The surface this antibody covers is made of helices bearing leucines, a tryptophan and several basic residues, along with a loop near the C terminus whose backbone is available for hydrogen bonding. It belongs to small ribosomal subunit protein uS15c from Polypodiidae ferns, and the binder is an Fv with a heavy and a light chain. All structures and effects on binding here are computed, from a prediction model's assessment of the interface, and none is measured.

Target sequence: MKEHKPIQEYISDKKKNTGFTASQIFYLSDRVLKLTSHLQIHTKDYSSQIGLWKLLGRRKKLLAYIYKRNTGLFRRIVKDLGLRGLKNV

Starting design: VH: EVQLLESGGGLVQPGGSLRLSCAASGFLFRLFGLSWVRQAPGKGLEWVSSIDTDGDSIYYADSVKGRFTISRDNSKNTLYLQMNSLRAEDTAVYYCARSTEASFGYSSGFGVWGQGTTVTVSS VL: QAVLTQPASLSASPGASASLTCTLRSGLSVGDYNIYWYQQKPGSPPQYLLRYGSYSLKQQGSGVPSRFSGSKDASANAGILLISGLQSEDEADYYCMIELSDGDVFGGGTKLTVL

A model of the two together, with the target as the first chain:
Amino acid sequence: MKEHKPIQEYISDKKKNTGFTASQIFYLSDRVLKLTSHLQIHTKDYSSQIGLWKLLGRRKKLLAYIYKRNTGLFRRIVKDLGLRGLKNV
Amino acid sequence: EVQLLESGGGLVQPGGSLRLSCAASGFLFRLFGLSWVRQAPGKGLEWVSSIDTDGDSIYYADSVKGRFTISRDNSKNTLYLQMNSLRAEDTAVYYCARSTEASFGYSSGFGVWGQGTTVTVSS
Amino acid sequence: QAVLTQPASLSASPGASASLTCTLRSGLSVGDYNIYWYQQKPGSPPQYLLRYGSYSLKQQGSGVPSRFSGSKDASANAGILLISGLQSEDEADYYCMIELSDGDVFGGGTKLTVL
Repeated sequence: MKEHKPIQEYISDKKKNTGFTASQIFYLSDRVLKLTSHLQIHTKDYSSQIGLWKLLGRRKKLLAYIYKRNTGLFRRIVKDLGLRGLKNV
Repeated sequence: EVQLLESGGGLVQPGGSLRLSCAASGFLFRLFGLSWVRQAPGKGLEWVSSIDTDGDSIYYADSVKGRFTISRDNSKNTLYLQMNSLRAEDTAVYYCARSTEASFGYSSGFGVWGQGTTVTVSS
Repeated sequence: QAVLTQPASLSASPGASASLTCTLRSGLSVGDYNIYWYQQKPGSPPQYLLRYGSYSLKQQGSGVPSRFSGSKDASANAGILLISGLQSEDEADYYCMIELSDGDVFGGGTKLTVL
């Protein structure tokens, strides 16, 4: 079962401070999905547009941090989130 | 009302070229990954190419690599597909698709689809 | 050796349930991939239905009824789209998809007929 790493395993893994960062990335990603869905209906909600922009920026920074510390965890996180790879991260 | 509208399809001889465009409206274009997906007559879906939000990550299906070029112009809310050295096998409806979620620097799935534009490559 | 295999057709009665399978080839494990599902009605573009990952990493498309749901069958190495309470408008082609490191791959599609 070494190929399966559930989200709970990422959340509880505090080794090298990447467990908390991984948990933050999944939390931000849930909010991104909700705001994306909201903005498909409420396209002129500029407050939510600004909020979405901020969440994406913060998630990108956290993903870059994970990439530098633990490339294996980074690859699993982006696969789980359905994010096609940054070849230059 | 999120919309994607493809244009530029037509009839072309083998070896010829076409440029497809996809005009987008109703969403923050620069925050989404974009893709081309095609469907040959009576056949299934085939992914062609994807481009991330800033254009740094670009992917092509092996069947089109070296012949097709994807690009985006975020100032015009438009996605492009330059198709060169066209073959009969490239005959299909070409769909523009937007990622399922905003994904700054990344791309994810096909959440919104256009109506498609038809490309026919025939002698 | 297709990456994803779907049955060509499936029939089910109104009000019943349909279980559409998307089987990954040997060498790939369904537990490692989000499975995306798309619906296409005749003469129309595809529409996004949902994706199903691991540990409830799931996302329903905007406006997609809750009677559409995803799951995985690890023993069959397959993603599953379950459509409960079948209605005549569910008659369509259904495609699964996964994201690989170098591109996206669709299944061949299943034509669902509601009799």

Numbering runs sequentially along each chain, without an antibody scheme. In the starting model, heavy CDR-H1 lies against target T36, Q49, L52, W53 and L56. Heavy CDR-H3 reaches from the helices to the target loop at G82, L83 and R84. The light chain meets target P6, I7, L33, K79 and D80, and light D104 forms a salt bridge with target R84.

## Heavy S107N and light G31P

What happens when heavy S107N in CDR-H3 is paired with light G31P in CDR-L1? The design is predicted to bind worse than the start. Heavy S107 makes a backbone-to-backbone hydrogen bond with target R84, while light G31 only grazes target R76. The new residues cannot be placed reliably, but a larger polar group or a rigid proline could disturb its loop.

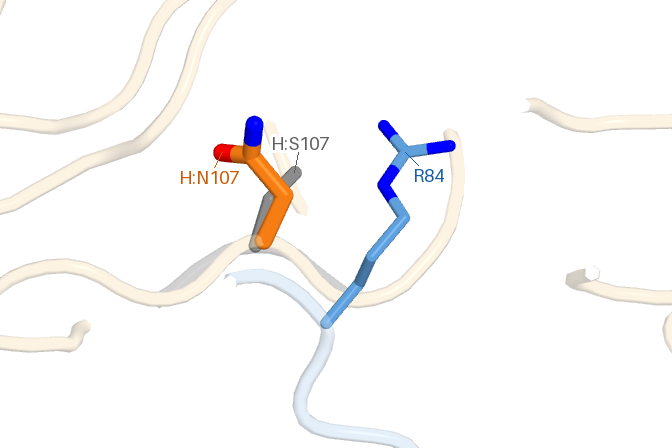
Heavy S107N beside target R84, with the old side chain gray, the new one orange and the target blue. The close-ups each come from a single predicted structure, whose polar contacts are dashed; some don't hold up in repeat predictions, and the text doesn't count them.

## Heavy R30W and G105Y

How do two new aromatic residues, heavy R30W and G105Y, fare? They come out far behind the start in the prediction. Heavy R30 in CDR-H1 rests against target W53, and heavy G105 in CDR-H3 has no lasting contact. The variant's pose is uncertain. Tryptophan may fit less well than flexible arginine, or CDR-H3 may need glycine's freedom to turn.

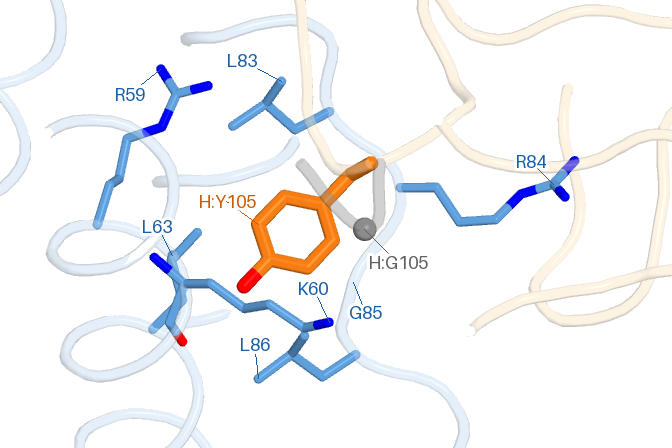
Heavy G105Y with target R59, K60, L63 and L83 to L86.

## Heavy E101Y and S107D

What if the negative charge moves along CDR-H3, through heavy E101Y and S107D? This is predicted to be strongly deleterious. Heavy E101 originally lies against target L33, and heavy S107 pairs with the backbone of target R84. No dependable structure emerges, though a ring might crowd the helix and an aspartate might be costly to bury beside the loop.

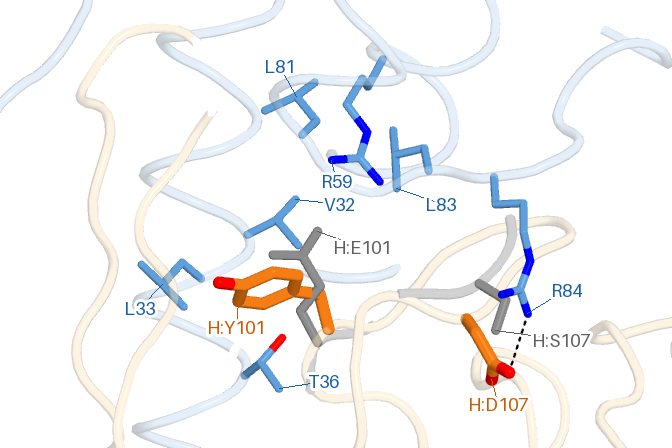
Heavy E101Y and S107D with target L33, T36, R59, L83 and R84.

## Heavy Y59R and E101D

Do heavy Y59R and E101D help or hurt? Together they are expected to hurt, and their contacts are unresolved. Heavy Y59 in CDR-H2 leans on target R84, so arginine could replace that packing with repulsion. Aspartate keeps the charge of heavy E101 but may be too short to reach target L33.

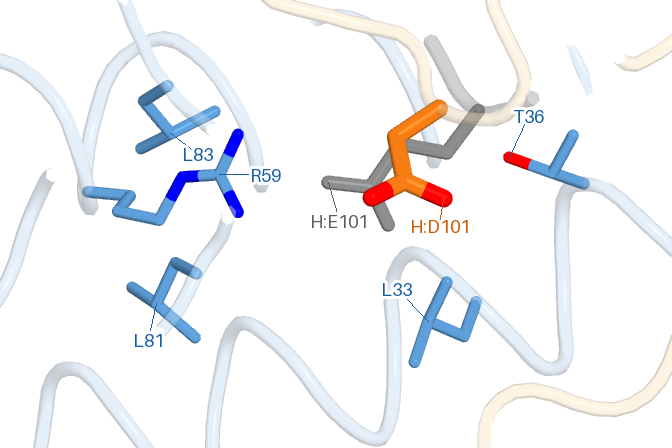
Heavy E101D with target L33, T36, R59, L81 and L83.

## Heavy R30Y and light G31S

Where does heavy R30Y with light G31S stand against the start? It is inferior by the score, with no trustworthy placement. As with tryptophan, a tyrosine ring may be a poor substitute for the long chain of heavy R30 against target W53. Losing the light-chain glycine near target R76 could also be responsible.

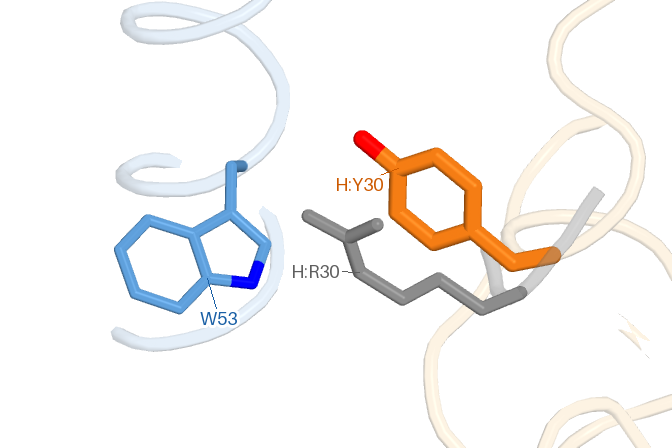
Heavy R30Y beside target W53.

## Light Y33R and Y55F

What follows from replacing two tyrosines, through light Y33R and Y55F? The pair is predicted to be neutral and is not kept. Light Y33 in CDR-L1 brushes target K79, and arginine puts a like charge near that lysine. In CDR-L2, the ring's contacts shift from target P6 and I7 to I7 and Q8. Heavy S57 also gains a hydrogen bond to the backbone of target G85, so small gains and costs may cancel.

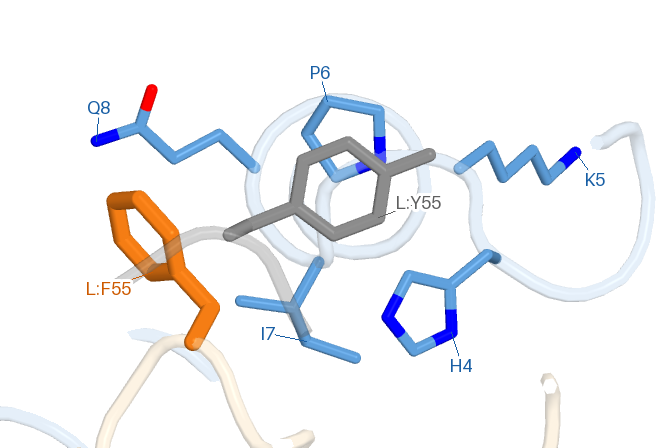
Light Y55F with target H4 to Q8.

## Heavy S103L and light G31H

How does the interface respond to larger residues, heavy S103L and light G31H? This design is predicted to bind much worse. Heavy S103 in CDR-H3 sits just within reach of target L56, R59 and L83, as light G31 does of target R76. The model settles on no clear arrangement, but a faint contact need not mean there is room to fill.

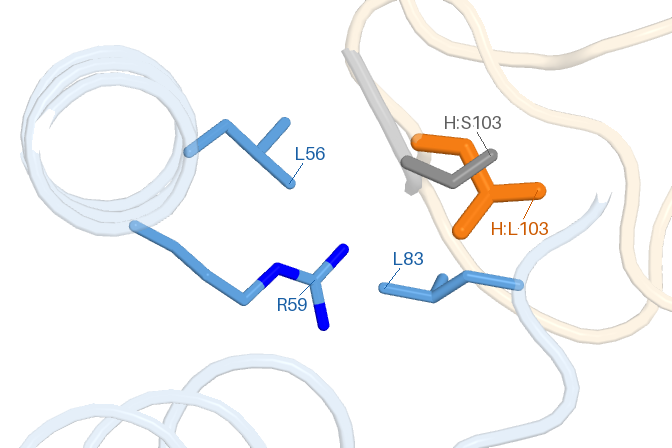
Heavy S103L with target L56, R59 and L83.

## Heavy A102E and light G31D

On a target rich in lysine and arginine, what do the acidic mutations heavy A102E and light G31D do? They are expected to hurt badly. Light G31 is near target R76, but heavy A102 in CDR-H3 sits against the hydrophobic target L52. Although the new geometry is unreliable, a large charged group beside that leucine plausibly costs more than overall charge attraction repays.

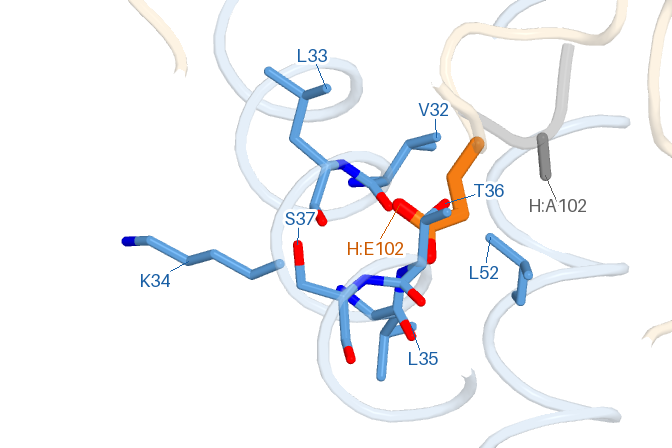
Heavy A102E, laid onto the earlier design's pose, with target V32 to S37 and L52.

## Heavy A102S and light L57Y

What about heavy A102S together with light L57Y? The prediction puts it far behind the start and leaves its pose in doubt. Serine adds a hydroxyl where alanine meets target L52, so this site may dislike polarity, consistent with the glutamate result. Alternatively, tyrosine may be too bulky in CDR-L2, where light L57 skims target F26.

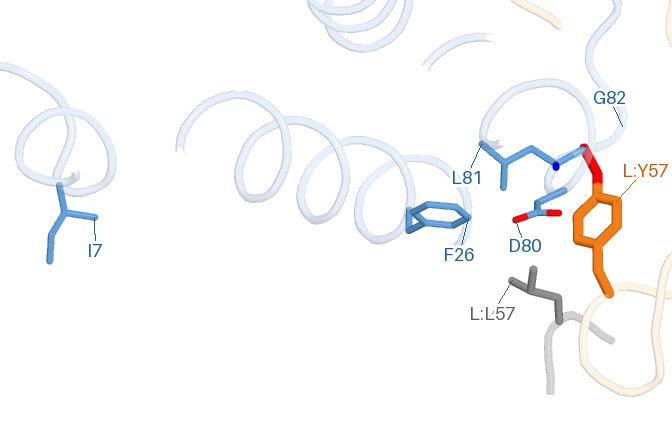
Light L57Y with target I7, F26, D80, L81 and G82.

## Heavy L28I and R30W

How does CDR-H1 take heavy L28I and R30W? The combination is predicted to be strongly deleterious. The original residues lie against target Q49 and W53 respectively, and their replacements have no dependable position. Every aromatic tried in place of heavy R30 accompanies a loss, which suggests keeping arginine, though isoleucine's different branching could contribute here.

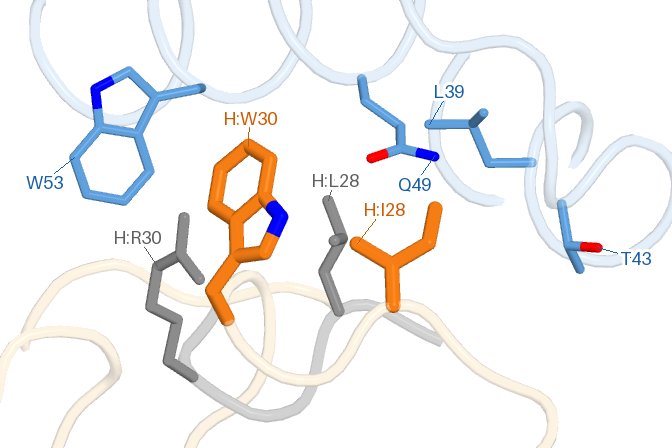
Heavy L28I and R30W with target L39, T43, Q49 and W53.

## Heavy L28Y and L31K

What if two leucines in that loop give way to heavy L28Y and L31K? Binding is predicted to be worse. Heavy L28 touches target Q49, while heavy L31 nestles among target L52, W53 and L56. The new contacts are uncertain, but lysine's charge seems ill suited to that hydrophobic patch.

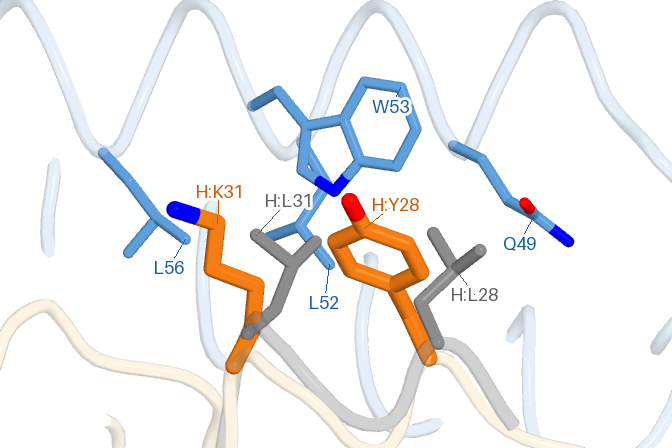
Heavy L31K and L28Y with target Q49, L52, W53 and L56.

## Heavy Y106N and light N34D

Which way do heavy Y106N and light N34D move the design? It is far inferior by the score. Heavy Y106 in CDR-H3 covers target L83, and light N34 in CDR-L1 hydrogen bonds to the backbone of target K79 and D80. Without a firm model the reasons are inferred: asparagine offers less packing surface than tyrosine, and a charged aspartate side chain cannot donate hydrogen bonds to carbonyls.

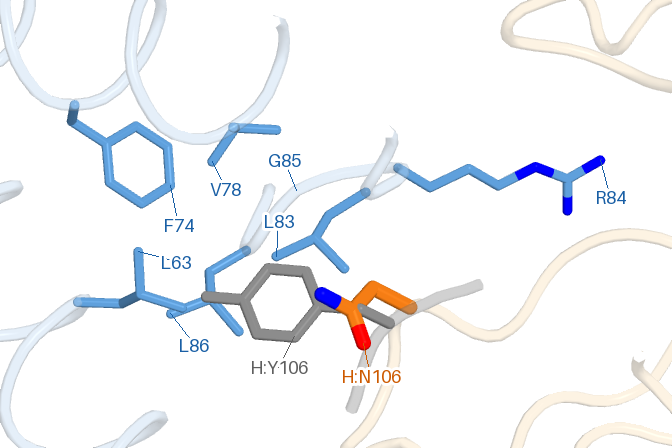
Heavy Y106N with target L63, F74, V78 and L83 to L86.

## Heavy D54E and light L100S

What is the effect of heavy D54E in CDR-H2 and light L100S in CDR-L3? It is predicted to be neutral, so neither is retained. Neither acid makes steady contact with the target. Light S100 gains a hydrogen bond from its backbone to target R84, which the leucine only grazed. Meanwhile heavy L31 loses contact with target L52, possibly offsetting the gain.

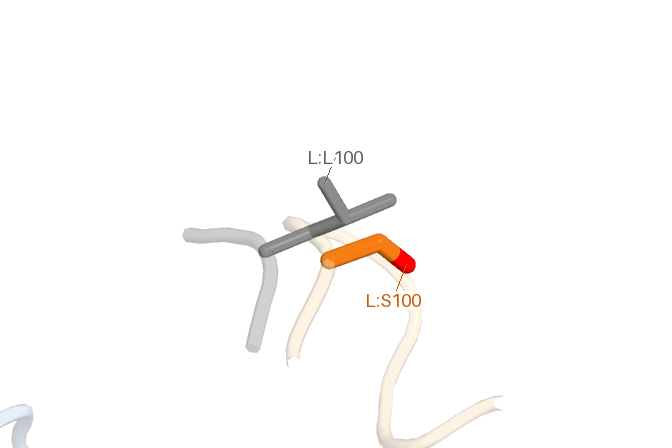
Light L100S, with no target residue close enough to be drawn.

## Heavy L31M and Y106M

How does methionine serve in heavy L31M and Y106M? The design comes out behind in the prediction, leaving the start as the best design so far. Heavy L31 contacts target L52, W53 and L56, and heavy Y106 contacts target L83. The methionines cannot be located with confidence, but since they too are hydrophobic, shape probably matters at one or both sites.

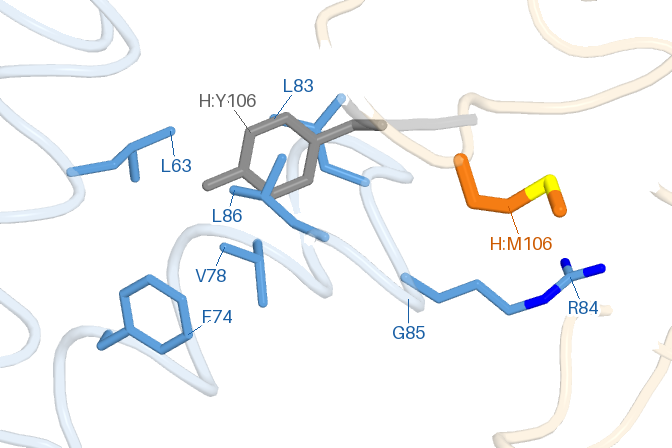
Heavy Y106M with target L63, F74, V78 and L83 to L86.

## Heavy S108T and light E99Q

What comes of heavy S108T in CDR-H3 and light E99Q in CDR-L3? The pair is predicted to be beneficial, and both mutations carry forward into the best design so far.

Heavy S108 touches target G82 and hydrogen bonds to its backbone, whereas threonine bonds to it backbone to backbone. Light E99 hardly reaches target G82, but glutamine packs against both G82 and R84. Light N34 loses its bond to target K79. A neutral amide may sit more comfortably than an acid beside the target's carbonyls, and threonine's branch may steady CDR-H3, but their contributions cannot be separated.

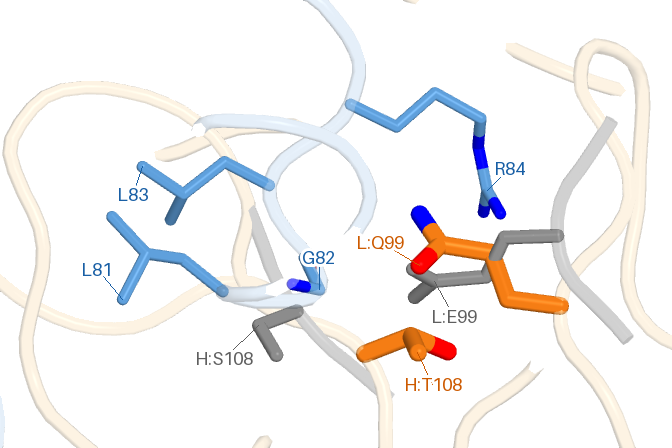
Heavy S108T and light E99Q with target L81 to R84.

## Heavy L31V and F104L

On this new background, how do the smaller hydrophobic residues of heavy L31V and F104L compare? They are predicted to bind much worse and are dropped. In the best design so far, heavy L31 touches target W53 and L56, and heavy F104 in CDR-H3 spans target L56, G57 and K60. Each replacement keeps only L56.

Other contacts rearrange. Heavy E101 and A102 lose their interactions with target T36, and heavy Y106 trades target R84 for L63. Heavy E101 gains a salt bridge to target R59 and heavy S107 a backbone bond to target R84, but these apparently cannot make up for reduced coverage of the helices.

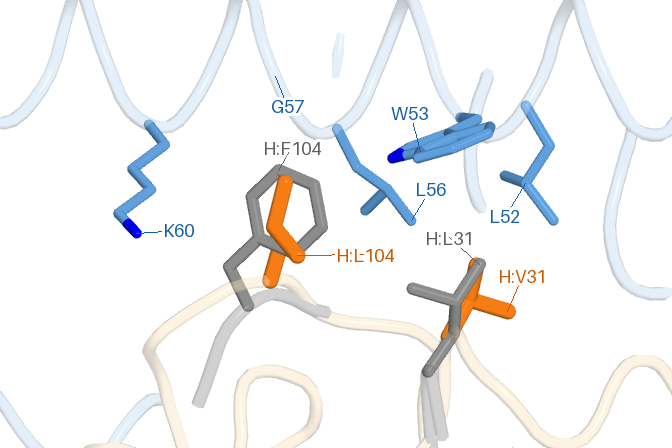
Heavy F104L and L31V with target L52, W53, L56, G57 and K60.

## Heavy S107V and light L57I

What happens with heavy S107V and light L57I, which both branch close to the backbone? The design comes out ahead in the prediction and becomes the best design so far, keeping heavy S108T and light E99Q.

Beforehand, heavy S107 only brushes target L81, G82 and L83. Valine recovers the backbone bond to target R84 seen at the start, perhaps by favoring an extended conformation. The light-chain mutation shifts packing from target D30 to L33, a more natural partner for a hydrophobic side chain, while light Q99 loses its packing against target R84. Either mutation, or both, could explain the gain.

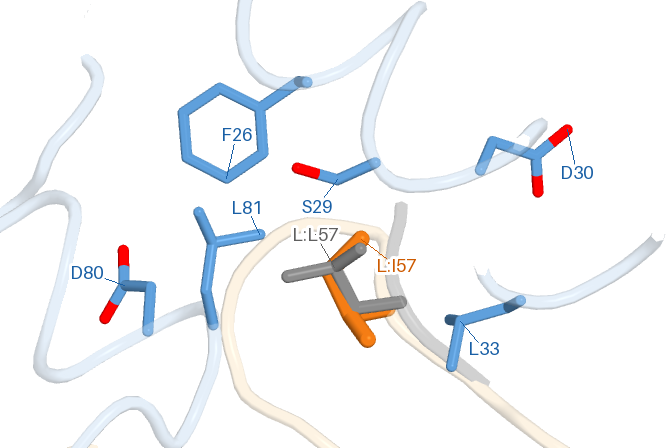
Light L57I with target F26, S29, D30, L33, D80 and L81.

## Heavy L34M and light G103D

How do heavy L34M in CDR-H1 and light G103D in CDR-L3 affect that design? They are expected to make little difference and are not adopted. Neither leucine nor methionine at heavy position 34 holds a target contact. Light D103 bonds through its backbone to target R84, which glycine scarcely touched, and light Y52 gains a hydrogen bond to target E3. The contacts do not explain why these additions bring no advantage.

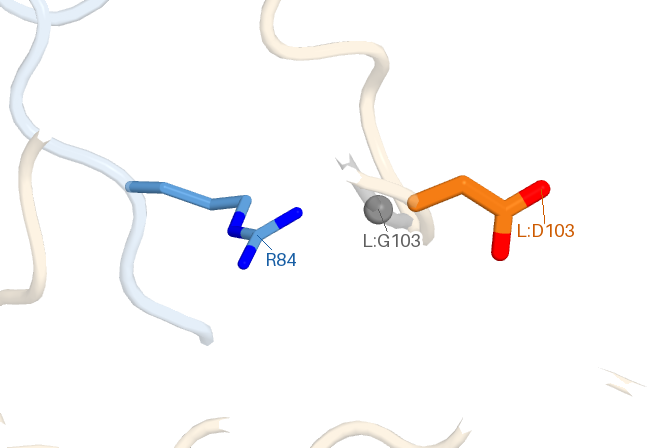
Light G103D beside target R84.

## What the target asks of a binder

The best design overall carries heavy S107V and S108T with light L57I and E99Q. It is predicted to bind far better than the start, and its interface is modelled with moderate confidence.

Final design: VH: EVQLLESGGGLVQPGGSLRLSCAASGFLFRLFGLSWVRQAPGKGLEWVSSIDTDGDSIYYADSVKGRFTISRDNSKNTLYLQMNSLRAEDTAVYYCARSTEASFGYVTGFGVWGQGTTVTVSS VL: QAVLTQPASLSASPGASASLTCTLRSGLSVGDYNIYWYQQKPGSPPQYLLRYGSYSIKQQGSGVPSRFSGSKDASANAGILLISGLQSEDEADYYCMIQLSDGDVFGGGTKLTVL

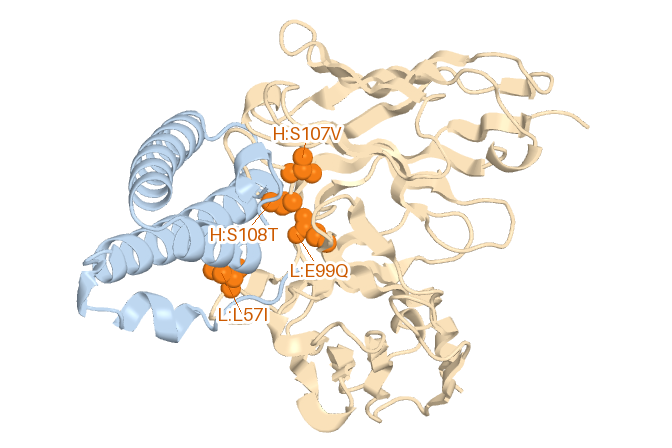
The final complex, with the target pale blue, the binder pale orange and side chains that differ from the start as orange spheres.

On the helices, the predictions favor hydrophobic side chains of fitting size: leucine at heavy 31 against target W53 and L56, alanine at heavy 102 against target L52, and phenylalanine at heavy 104 across target W53, L56, G57 and K60. They also favor keeping heavy R30 beside target W53, with heavy E101 and light I57 against target L33.

Along the target's C-terminal loop, they favor branched residues in CDR-H3, with heavy V107 bonding to the backbone of target R84 and heavy T108 now resting on target L83, together with a neutral glutamine at light 99. Heavy Y106 supplies a broad ring over target V78 and L83 to G85. Target R84 is held by the ring of heavy Y59 and the charge of light D104, while the amide of light N34 bonds to the backbone of target D80.

The predictions disfavor designs that shrink the hydrophobic contact residues or make them polar, put aromatics at heavy 30, add bulk at heavy 103 or 105, or replace light G31. Extra hydrogen bonds alone do not ensure a predicted gain. Because the mutations come in pairs, each preference for a single position remains an inference.